# Editing a two-helix minibinder against a DUF4145 domain

The target was a bacterial DUF4145 domain-containing protein, possibly just one domain of it, and the site was a surface built from helices and their adjoining loops. No experiments lay behind this work: every structure and every effect on binding was a computational prediction.

The target sequence was: MALNDEIITQIDEILGRYKTLRSRSKWSDLSDLNDTGEPTAILTLICDTVKRFAPPRSQYSESVSRLLQEYGPDGCGAITPAMGVLSALRDAYSSGYSRRFAELVHAELFSDFLEMSEYLLSEGFKDPAAVIIGSVLEEHLRQLCVKNSIDINAPSGKPKKADQLNADLAGQGVYSKLDQKSVTGWLDLRNRAAHGKHNEYTMEQVTILLTSVQNFMTRIPA

The starting binder was: MSPRQRHRRRVLREAIEILEFDLEEVRDELRRVRDPEDRQGLEFIESHILEGIRALERLLARI

Co-folded model of the target and the binder:
Amino acid sequence: MALNDEIITQIDEILGRYKTLRSRSKWSDLSDLNDTGEPTAILTLICDTVKRFAPPRSQYSESVSRLLQEYGPDGCGAITPAMGVLSALRDAYSSGYSRRFAELVHAELFSDFLEMSEYLLSEGFKDPAAVIIGSVLEEHLRQLCVKNSIDINAPSGKPKKADQLNADLAGQGVYSKLDQKSVTGWLDLRNRAAHGKHNEYTMEQVTILLTSVQNFMTRIPA
Amino acid sequence: MSPRQRHRRRVLREAIEILEFDLEEVRDELRRVRDPEDRQGLEFIESHILEGIRALERLLARI
């Protein structure tokens, strides 16, 4: 079954749990059930589920973070709007929400993606390996920006490109200008792979890219 | 299926989806490209992304 179907099933289980609790309650925020702990439990489950299935930089994740900040982790006033966020996420997956967001839901999976890149290299496929390595590097840069309170969107509202993220991180001193130069080179190799410039790099250079990105992420963790 | 095997299968599917997304971007660029040399480079990348996907699919079938 498709990954989206598994996600939708898990969301529907939570929506069903809310509907059951709602049938026992007079209020949509379940506040008349506070003594049971059930409102806090369902709010926690909703927020955890959104964080698991939506990227940290998404509108869904940001909305949940704002609700928890405004109402607190026990604030049953957040339940109704949090259910709205979860329902919107469910609808996005039902309507063909980009699988890219589902693939980027957990930073702890980056080492596993790099392991897949290593497998592709061992099979002789340098170009797809470079694509995966570059995707992981770009997301790592994005997470470094978030950690250091650097905007990941341009003033236009569109996501910053990887080169802009790199420049901003070096400009804020998250890493050195020498590191910025290295990252520029690694991103350039990936861009060449993504744009058909396959003759401009070698298998050995992609192997070095993999090792370099692994070392960089270990030295400068997000 | 063990929890470890479920995790490995999930990561493989996600890696395949990353490559499928990139493949769609390459194909979109192929519809717009006018320079014959750029077209040749994109066609080569398209073929190799497809081969990479097939390699991951073979691995997925074994686990």
């Amino acid at each position: 079954m498709a990954l989206n179907d598994e996600i939708i099933t898990q969301i529907d289980e939570i929506l069903g749990r809310y509907k059951t609790l709602r049938s026992r309650s007079k209020w949509s925020d379940l506040s008349d059930l506070n003594d049971t702990g059930e409102p806090t439990a369902i709010l926690t489950l909703i927020c955890d589920t959104v964080k698991r299935f939506a990227p940290p930089r998404s509108q869904y994740s940001e909305s949940v973070s704002r609700l928890l900040q405004e109402y607190g982790p026990d604030g049953c006033g957040a339940i109704t709007p949090a259910m709205g966020v979860l329902s919107a996420l469910r609808d996005a997956y039902s309507s063909g929400y980009s699988r890219r967001f589902a693939e980027l839901v957990h930073a702890e999976l980056f080492s596993d993606f790099l392991e897949m890149s290593e497998y592709l290299l061992s099979e002789g496929f340098k170009d797809p390996a470079a694509v995966i390595i570059g995707s992981v590097l770009e997301e790592h840069l994005r997470q470094l920006c978030v950690k250091n309170s650097i905007d990941i969107n341009a003033p236009s509202g569109k996501p910053k490109k990887a080169d802009q993220l790199n420049a901003d991180l070096a400009g804020q001193g998250v890493y050195s200008k020498l590191d910025q130069k290295s990252v520029t080179g690694w991103l350039d190799l990936r861009n060449r792979a993504a744009h058909g410039k396959h003759n401009e790099y070698t298998m050995e250079q992609v192997t070095i890219l993999l090792t370099s990105v692994q070392n960089f992420m270990t030295r400068i963790p997000a | 299926m063990s929890p470890r095997q479920r995790h490995r299968r999930r990561v493989l599917r996600e890696a395949i989806e990353i490559l499928e997304f990139d493949l769609e971007e390459v194909r979109d660029e192929l519809r717009r490209v006018r320079d014959p040399e750029d077209r040749q480079g994109l066609e080569f990348i398209e073929s190799h992304i497809l081969e990479g996907i097939r390699a991951l699919e073979r691995l997925l079938a074994r686990i």

Along the site, the target offered hydrophobic residues such as Phe113, Met116 and Ile132, charged ones such as Asp127 and Arg190, and a loop at His195 and Gly196. Our 63-residue binder began without a pose we could trust. A script chose the edits, and each candidate was built on the running best and compared with it.

## p.Leu19Ile/p.Leu42Ser

The model said p.Leu19Ile/p.Leu42Ser weakened the interface with the target. One edit moved a branch point in the binder's first helix, and the other put a small polar residue in its second. Neither design docked convincingly, so contacts could not tell us why. We kept the starting sequence.

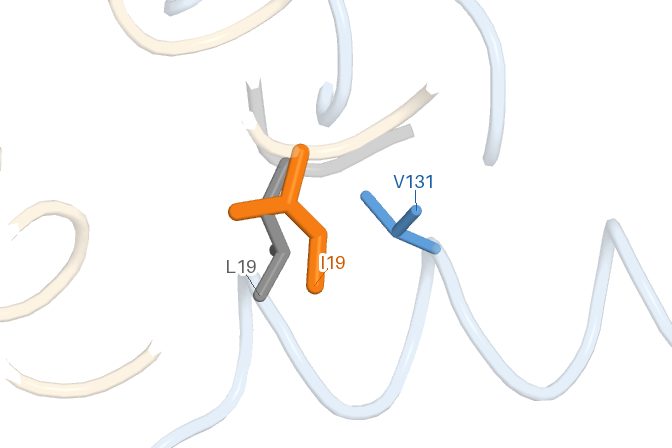
Here p.Leu19Ile is shown by target Val131, the old binder laid onto the new pose, with the old side chain gray, the new one orange and target residues blue. The close-ups each come from a single predicted structure, whose polar contacts are dashed; only those that persist from model to model count as bonds in the text.

## p.Leu59Gln

With p.Leu59Gln, recognition of the target was predicted to improve. Where there had been no reliable pose, Gln59, near the end of the binder's second helix, now lay against target Tyr119 and hydrogen-bonded to it. An amide can make that bond and leucine cannot, which plausibly helped settle the binder in place. This became the running best.

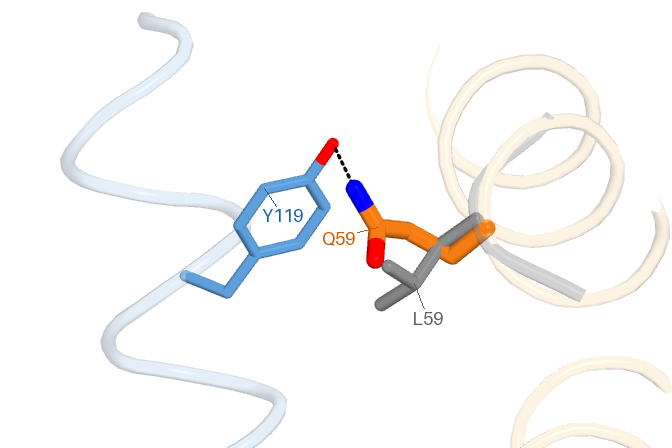
The edit p.Leu59Gln is shown with target Tyr119, the old binder laid onto the new pose.

## p.Gly41Thr/p.Ile45Gln

Computed against the running best, p.Gly41Thr/p.Ile45Gln came out flat for binding. In the binder's second helix, Thr41 rested on target Gly196, which glycine had only grazed. Gln45 exchanged isoleucine's broader packing for hydrogen bonds to the target backbone at Ala193 and Gly196. Elsewhere, binder Arg8 gained a salt bridge to target Glu115, while binder Asp38 lost one to Lys197. Gains and losses apparently cancelled, and neither edit was kept.

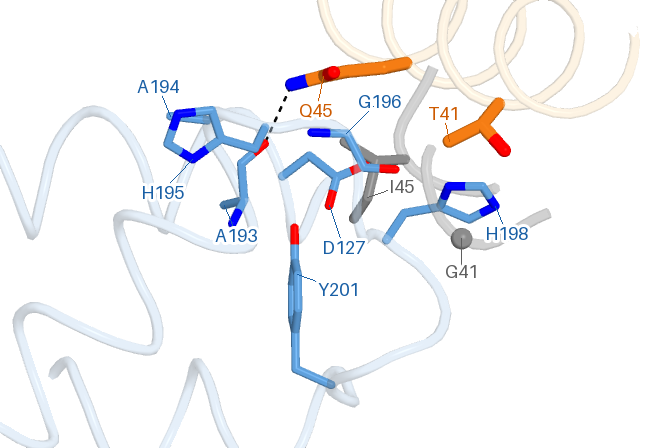
The edits p.Gly41Thr/p.Ile45Gln are shown among target Asp127, Ala193, Gly196 and His198.

## p.Ile18Met/p.Phe21Ala

The p.Ile18Met/p.Phe21Ala candidate was predicted to be a weaker binder than the running best. On the binder's first helix, Ile18 had nestled against target Leu104 and Phe113, while Phe21 just brushed Ser98. Afterwards, no dependable pose remained. A more flexible chain and a missing ring may have eroded the hydrophobic face, though we could not divide the blame. Both edits were dropped.

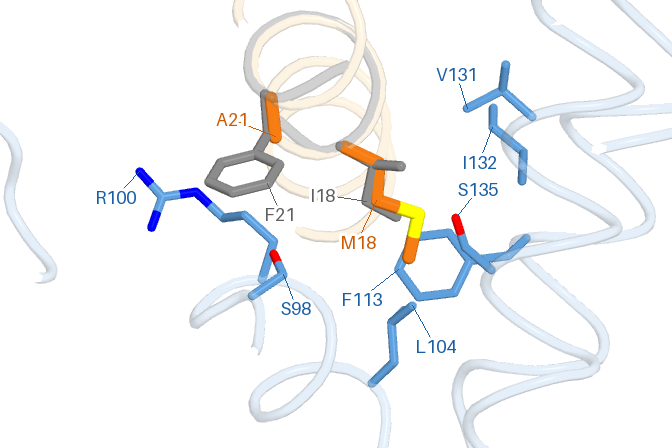
The p.Ile18Met/p.Phe21Ala candidate is laid onto the earlier pose, near target Ser98, Leu104 and Phe113.

## p.Gln59Arg

Given p.Gln59Arg, predicted binding dropped. Binder Gln59 had both touched and hydrogen-bonded to target Tyr119, but with arginine the placement became uncertain. Arginine donates hydrogen bonds too, yet it is longer and charged. Taken together with leucine, this suggested that the position suited a neutral, polar side chain of moderate length. Glutamine stayed.

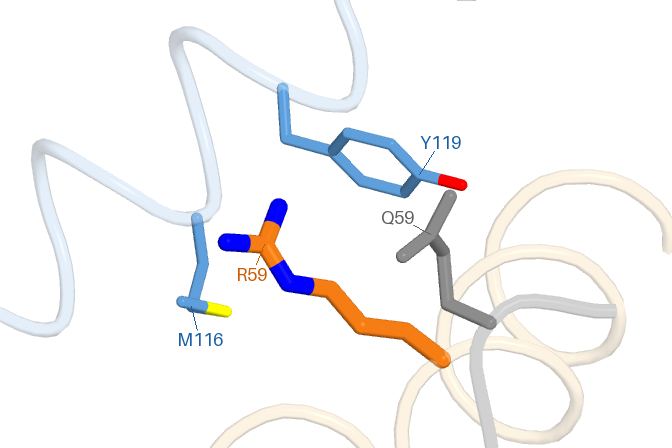
The edit p.Gln59Arg is shown beside target Met116 and Tyr119.

## p.Glu29Ser/p.Phe44Leu

For p.Glu29Ser/p.Phe44Leu, the verdict was diminished predicted affinity. Glu29, in the binder's first helix, had skimmed target Ala194 and His195, whereas serine made no lasting contact. Leu44, in the second helix, still met target His198, though without an aromatic ring. Binder Arg10 also came away from target Leu109, and Ile45 from Ala193. The smaller side chains may have loosened the fit, and we kept neither.

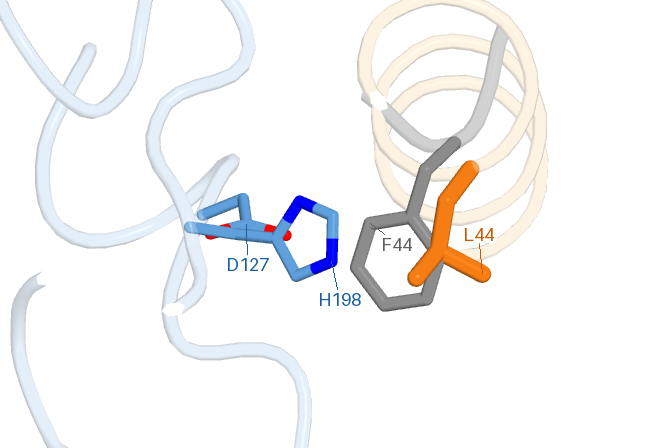
The edit p.Phe44Leu is shown with target Asp127 and His198.

## p.Glu17Asp

The model said p.Glu17Asp strengthened the interface. Glu17, on the binder's first helix, had held its negative charge close to target Glu103. Aspartate, one methylene shorter, no longer did so and only lightly touched target Leu104. Relief of repulsion in this pose was the likely explanation, and Asp17 joined the running best.

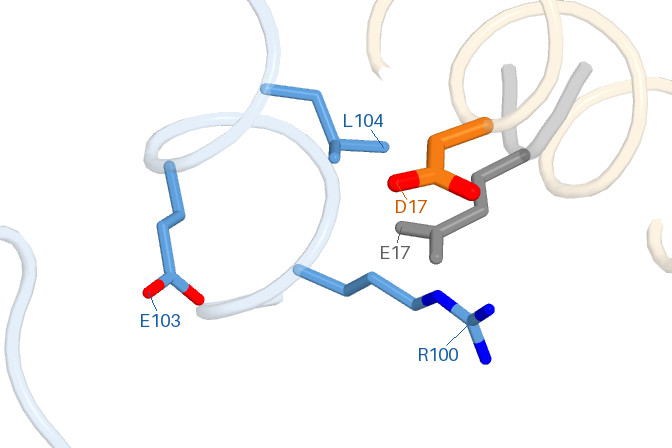
The edit p.Glu17Asp is shown near target Arg100, Glu103 and Leu104.

## p.Gly41Asn/p.His48Gln

With p.Gly41Asn/p.His48Gln, recognition was again predicted to improve. On the binder's second helix, Asn41 settled against target Gly196 and His198, which glycine had hardly reached. Gln48 stayed against target Asp127 but lacked histidine's hydrogen bond. The salt bridge from binder Asp38 to target Lys197 also went, as did the contact of binder Ala55 with Phe125. Better filling at position 41 may have outweighed those losses, but the edits came together, and both were carried forward.

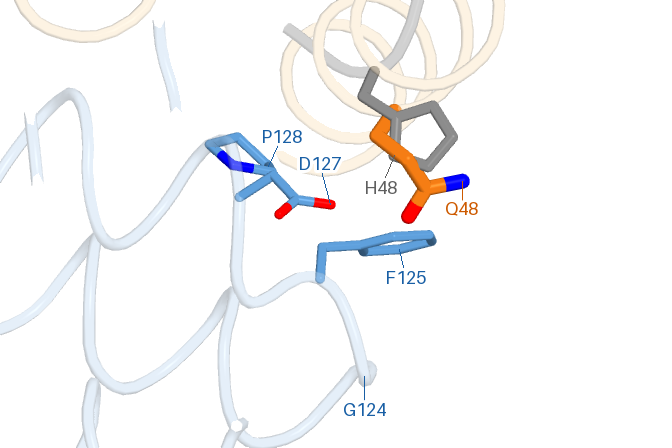
The edit p.His48Gln is shown beside target Phe125, Asp127 and Pro128.

## p.Ala15Arg/p.Phe44Glu/p.Gln48Asn

Computed against the running best, p.Ala15Arg/p.Phe44Glu/p.Gln48Asn was strongly negative for binding. Binder Ala15 had sat against target Phe113, Phe44 against His198, and Gln48 against Asp127. Now there was no credible pose. A long, charged arginine facing a hydrophobic patch was an obvious suspect, but so was replacing a ring with an acid, and the amide at 48 had shortened too. All were discarded.

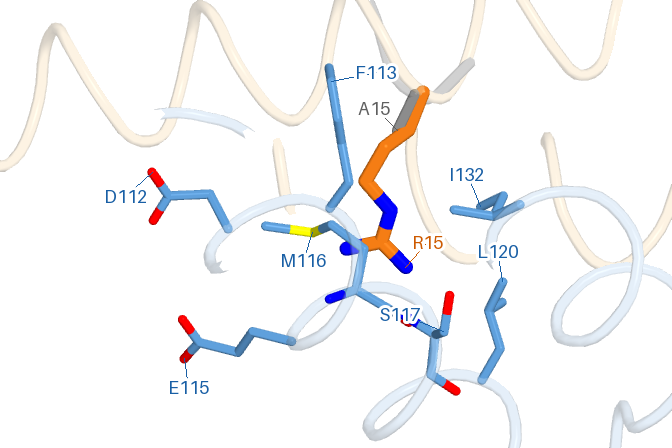
The candidate carrying p.Ala15Arg is laid onto the earlier pose, near target Phe113, Met116 and Ile132.

## p.Ala15Ser/p.Arg32Glu

The p.Ala15Ser/p.Arg32Glu candidate was predicted to bind about as well as the running best. Position 15, on the binder's first helix, stayed small and shifted its contact from target Phe113 to Met116. Binder residue 32 had no persistent target contact with either charge, which probably explained why the reversal was tolerated. The running best stood.

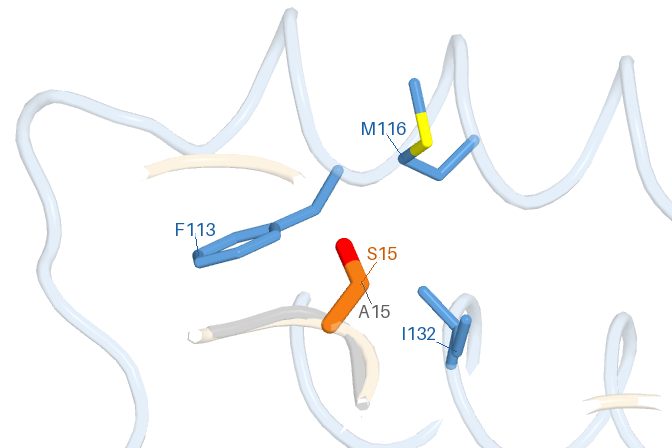
The edit p.Ala15Ser is shown with target Phe113, Met116 and Ile132, the old binder laid onto the new pose.

## p.Ala15Val/p.Asp28Glu/p.Ile45Thr

Given p.Ala15Val/p.Asp28Glu/p.Ile45Thr, predicted binding rose. Binder Val15 kept alanine's contact with target Phe113 and also reached Met116 and Ile132. Binder residue 28 stayed clear of the target, and Thr45 only skirted target Ala193, Gly196 and His198, packing less than isoleucine had. Binder Asp22 lost its salt bridge to target Arg190, and Asn41 its contact with Gly196. Added hydrophobic contact may have paid for this, although no edit was isolated. All three went forward.

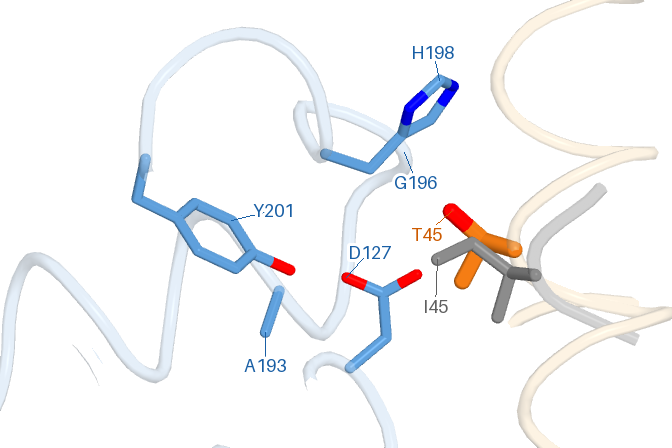
The edit p.Ile45Thr is shown among target Asp127, Ala193, Gly196 and His198.

## p.Val15Ser/p.Leu56Phe

For p.Val15Ser/p.Leu56Phe, predicted affinity improved over the running best. Phe56, on the binder's second helix, retained leucine's contacts with target Met116, Tyr119 and Leu120 and extended to Ile132. Binder Ser15 withdrew from Phe113 and Ile132, keeping Met116. The larger ring may have taken over space that valine gave up, so the edits may have worked as a pair. Binder Arg10 also gained a salt bridge to target Glu108, while binder Asn41 lost a hydrogen bond to His198. We kept both edits.

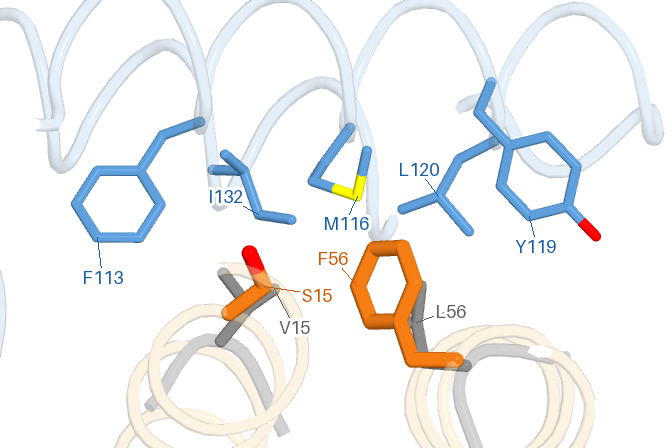
The edits p.Val15Ser/p.Leu56Phe are shown against target Phe113, Met116, Tyr119, Leu120 and Ile132.

## p.Asp22Leu/p.Phe44Tyr

The model said p.Asp22Leu/p.Phe44Tyr weakened the interface. In the running best, Asp22 on the binder's first helix was again paired with target Arg190. Leucine kept the contact with target Val131 and added Ala194, but could not form that salt bridge. Binder Tyr44 met target His198 as phenylalanine had. Binder Ile18 and Leu19 lost some packing, and Thr45 lost a hydrogen bond to the target's Gly196 backbone. The missing charge pair was a plausible cause, and neither edit survived.

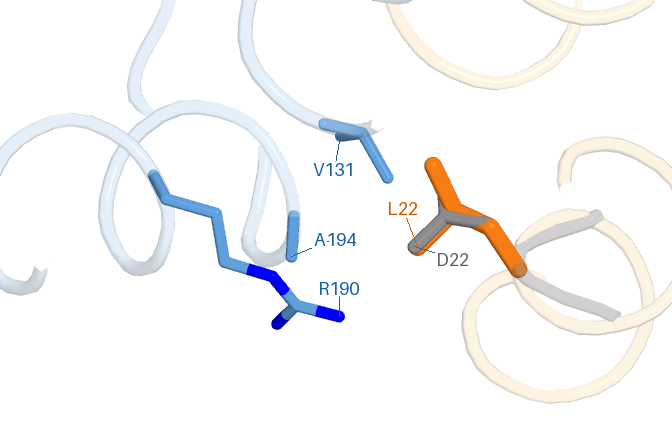
The edit p.Asp22Leu is shown with target Val131, Arg190 and Ala194.

## p.Asp17Glu

With p.Asp17Glu, recognition was predicted to continue essentially unaltered. Binder Asp17 had scarcely touched target Leu104, while the restored glutamate leaned on it and formed a salt bridge with target Arg100. This time the longer chain found an opposite charge, so its earlier cost seemed to depend on the surrounding design. The new contacts brought no clear gain, and aspartate stayed.

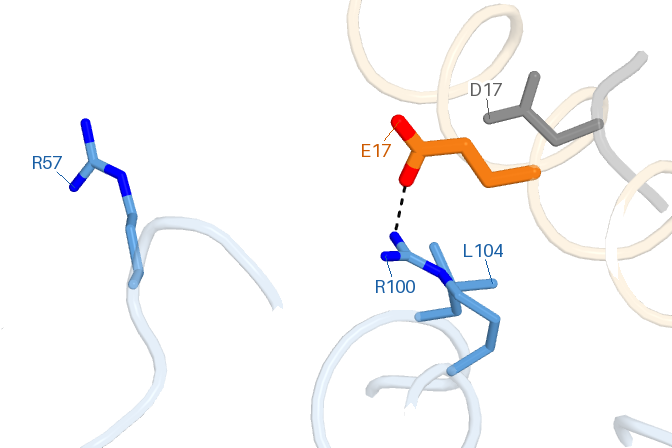
The edit p.Asp17Glu is shown near target Arg57, Arg100 and Leu104.

## p.Arg10Phe/p.Asp22Arg/p.Asn41Val

Computed against the running best, p.Arg10Phe/p.Asp22Arg/p.Asn41Val was sharply negative for binding. Binder Phe10 still touched target Leu109 and binder Arg22 still touched Val131, but the salt bridges to target Glu108 and Arg190 were gone. Binder Val41 kept target Gly196 and lost His198, and Thr45 again lost its hydrogen bond. Much of the packing survived, so the polar losses probably mattered. We kept none of these edits.

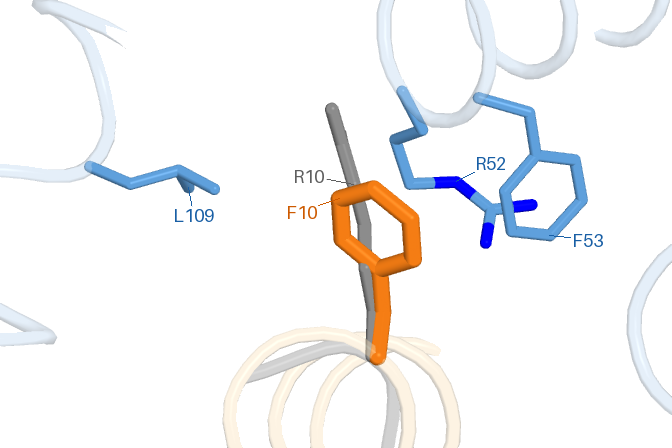
The edit p.Arg10Phe is shown with target Arg52, Phe53 and Leu109, the old binder laid onto the new pose.

## p.Arg13Asp/p.Gln48Glu/p.Gly52Phe

The p.Arg13Asp/p.Gln48Glu/p.Gly52Phe candidate was predicted to be a far weaker binder, and it had no reliable pose. Binder Arg13 had made no sustained contact, but Gln48 had rested on target Asp127, where glutamate would bring like charges together. Gly52, on the second helix, had passed close to target Leu120 and Pro128, perhaps leaving no room for a ring. Repulsion, crowding or both could have been responsible. The running best stood.

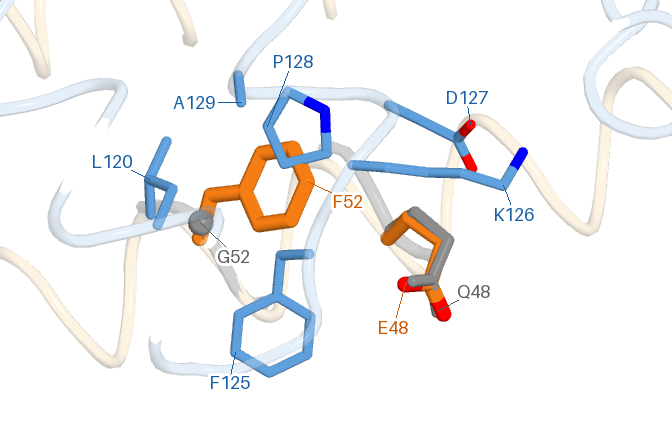
The candidate carrying p.Gln48Glu/p.Gly52Phe is laid onto the earlier pose, near target Leu120, Asp127 and Pro128.

## p.Glu14Ile/p.Asn41Gly

Given p.Glu14Ile/p.Asn41Gly, predicted binding dropped. Ile14, on the binder's first helix, touched target Phe113 just as glutamate had, while binder Gly41 retained only glancing contact with target Gly196 and His198. Binder Arg10 lost its salt bridge to target Glu108, and Ile18 and Phe21 slipped off target Val105 and Leu104. This fitted a useful role for Asn41 without proving it. Both edits were set aside.

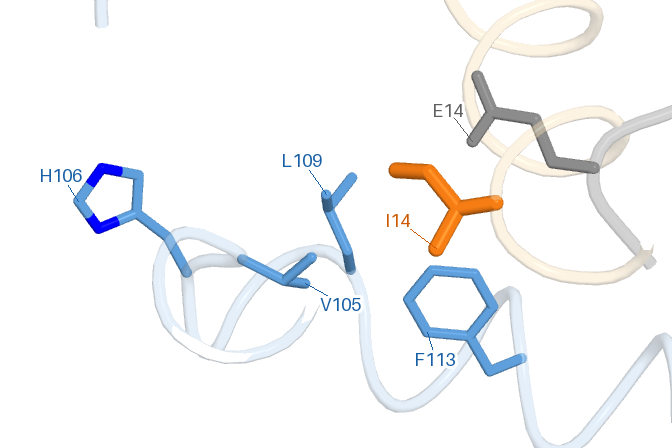
The edit p.Glu14Ile is shown among target Val105, His106, Leu109 and Phe113.

## What the predictions favored

The overall best was the candidate made by p.Val15Ser/p.Leu56Phe. Relative to the start, it carried p.Ala15Ser/p.Glu17Asp/p.Asp28Glu/p.Gly41Asn/p.Ile45Thr/p.His48Gln/p.Leu56Phe/p.Leu59Gln, and it had far better predicted binding and a confidently modelled interface.

Its sequence was: MSPRQRHRRRVLRESIDILEFDLEEVREELRRVRDPEDRQNLEFTESQILEGIRAFERQLARI

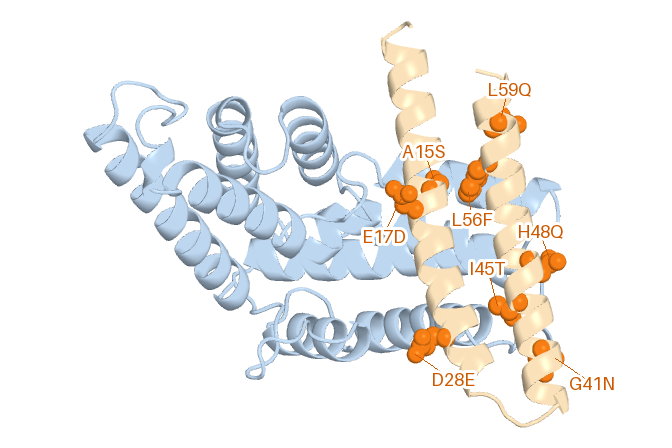
The whole final complex is shown with the target pale blue, the binder pale orange and side chains that differ from the start as orange spheres.

So what did this target want? The predictions favored a hydrophobic center, with binder Ile18, Leu19 and Phe56 converging on target Ile132, Val11 and Leu12 covering Met116, and Phe21 on Leu104. Binder position 15 accommodated small side chains, and 52 remained glycine.

Around that center, they favored matched charges: binder Arg10 with target Glu108, and binder Asp22 with target Arg190. Neutral polar residues lined the second helix, with Asn41 by target Gly196 and His198, Thr45 bonding to the Gly196 backbone, and Gln48 on Asp127. Phe44 lay against target His198, and every candidate that replaced it fared worse. The clearest single-edit evidence supported glutamine at 59, hydrogen-bonded to target Tyr119.

The predictions argued against leucine or arginine at binder position 59 and, less certainly because those edits came in groups, against bulk at 15 or 52, an acid facing target Asp127, and giving up the charge pairs at 10 and 22.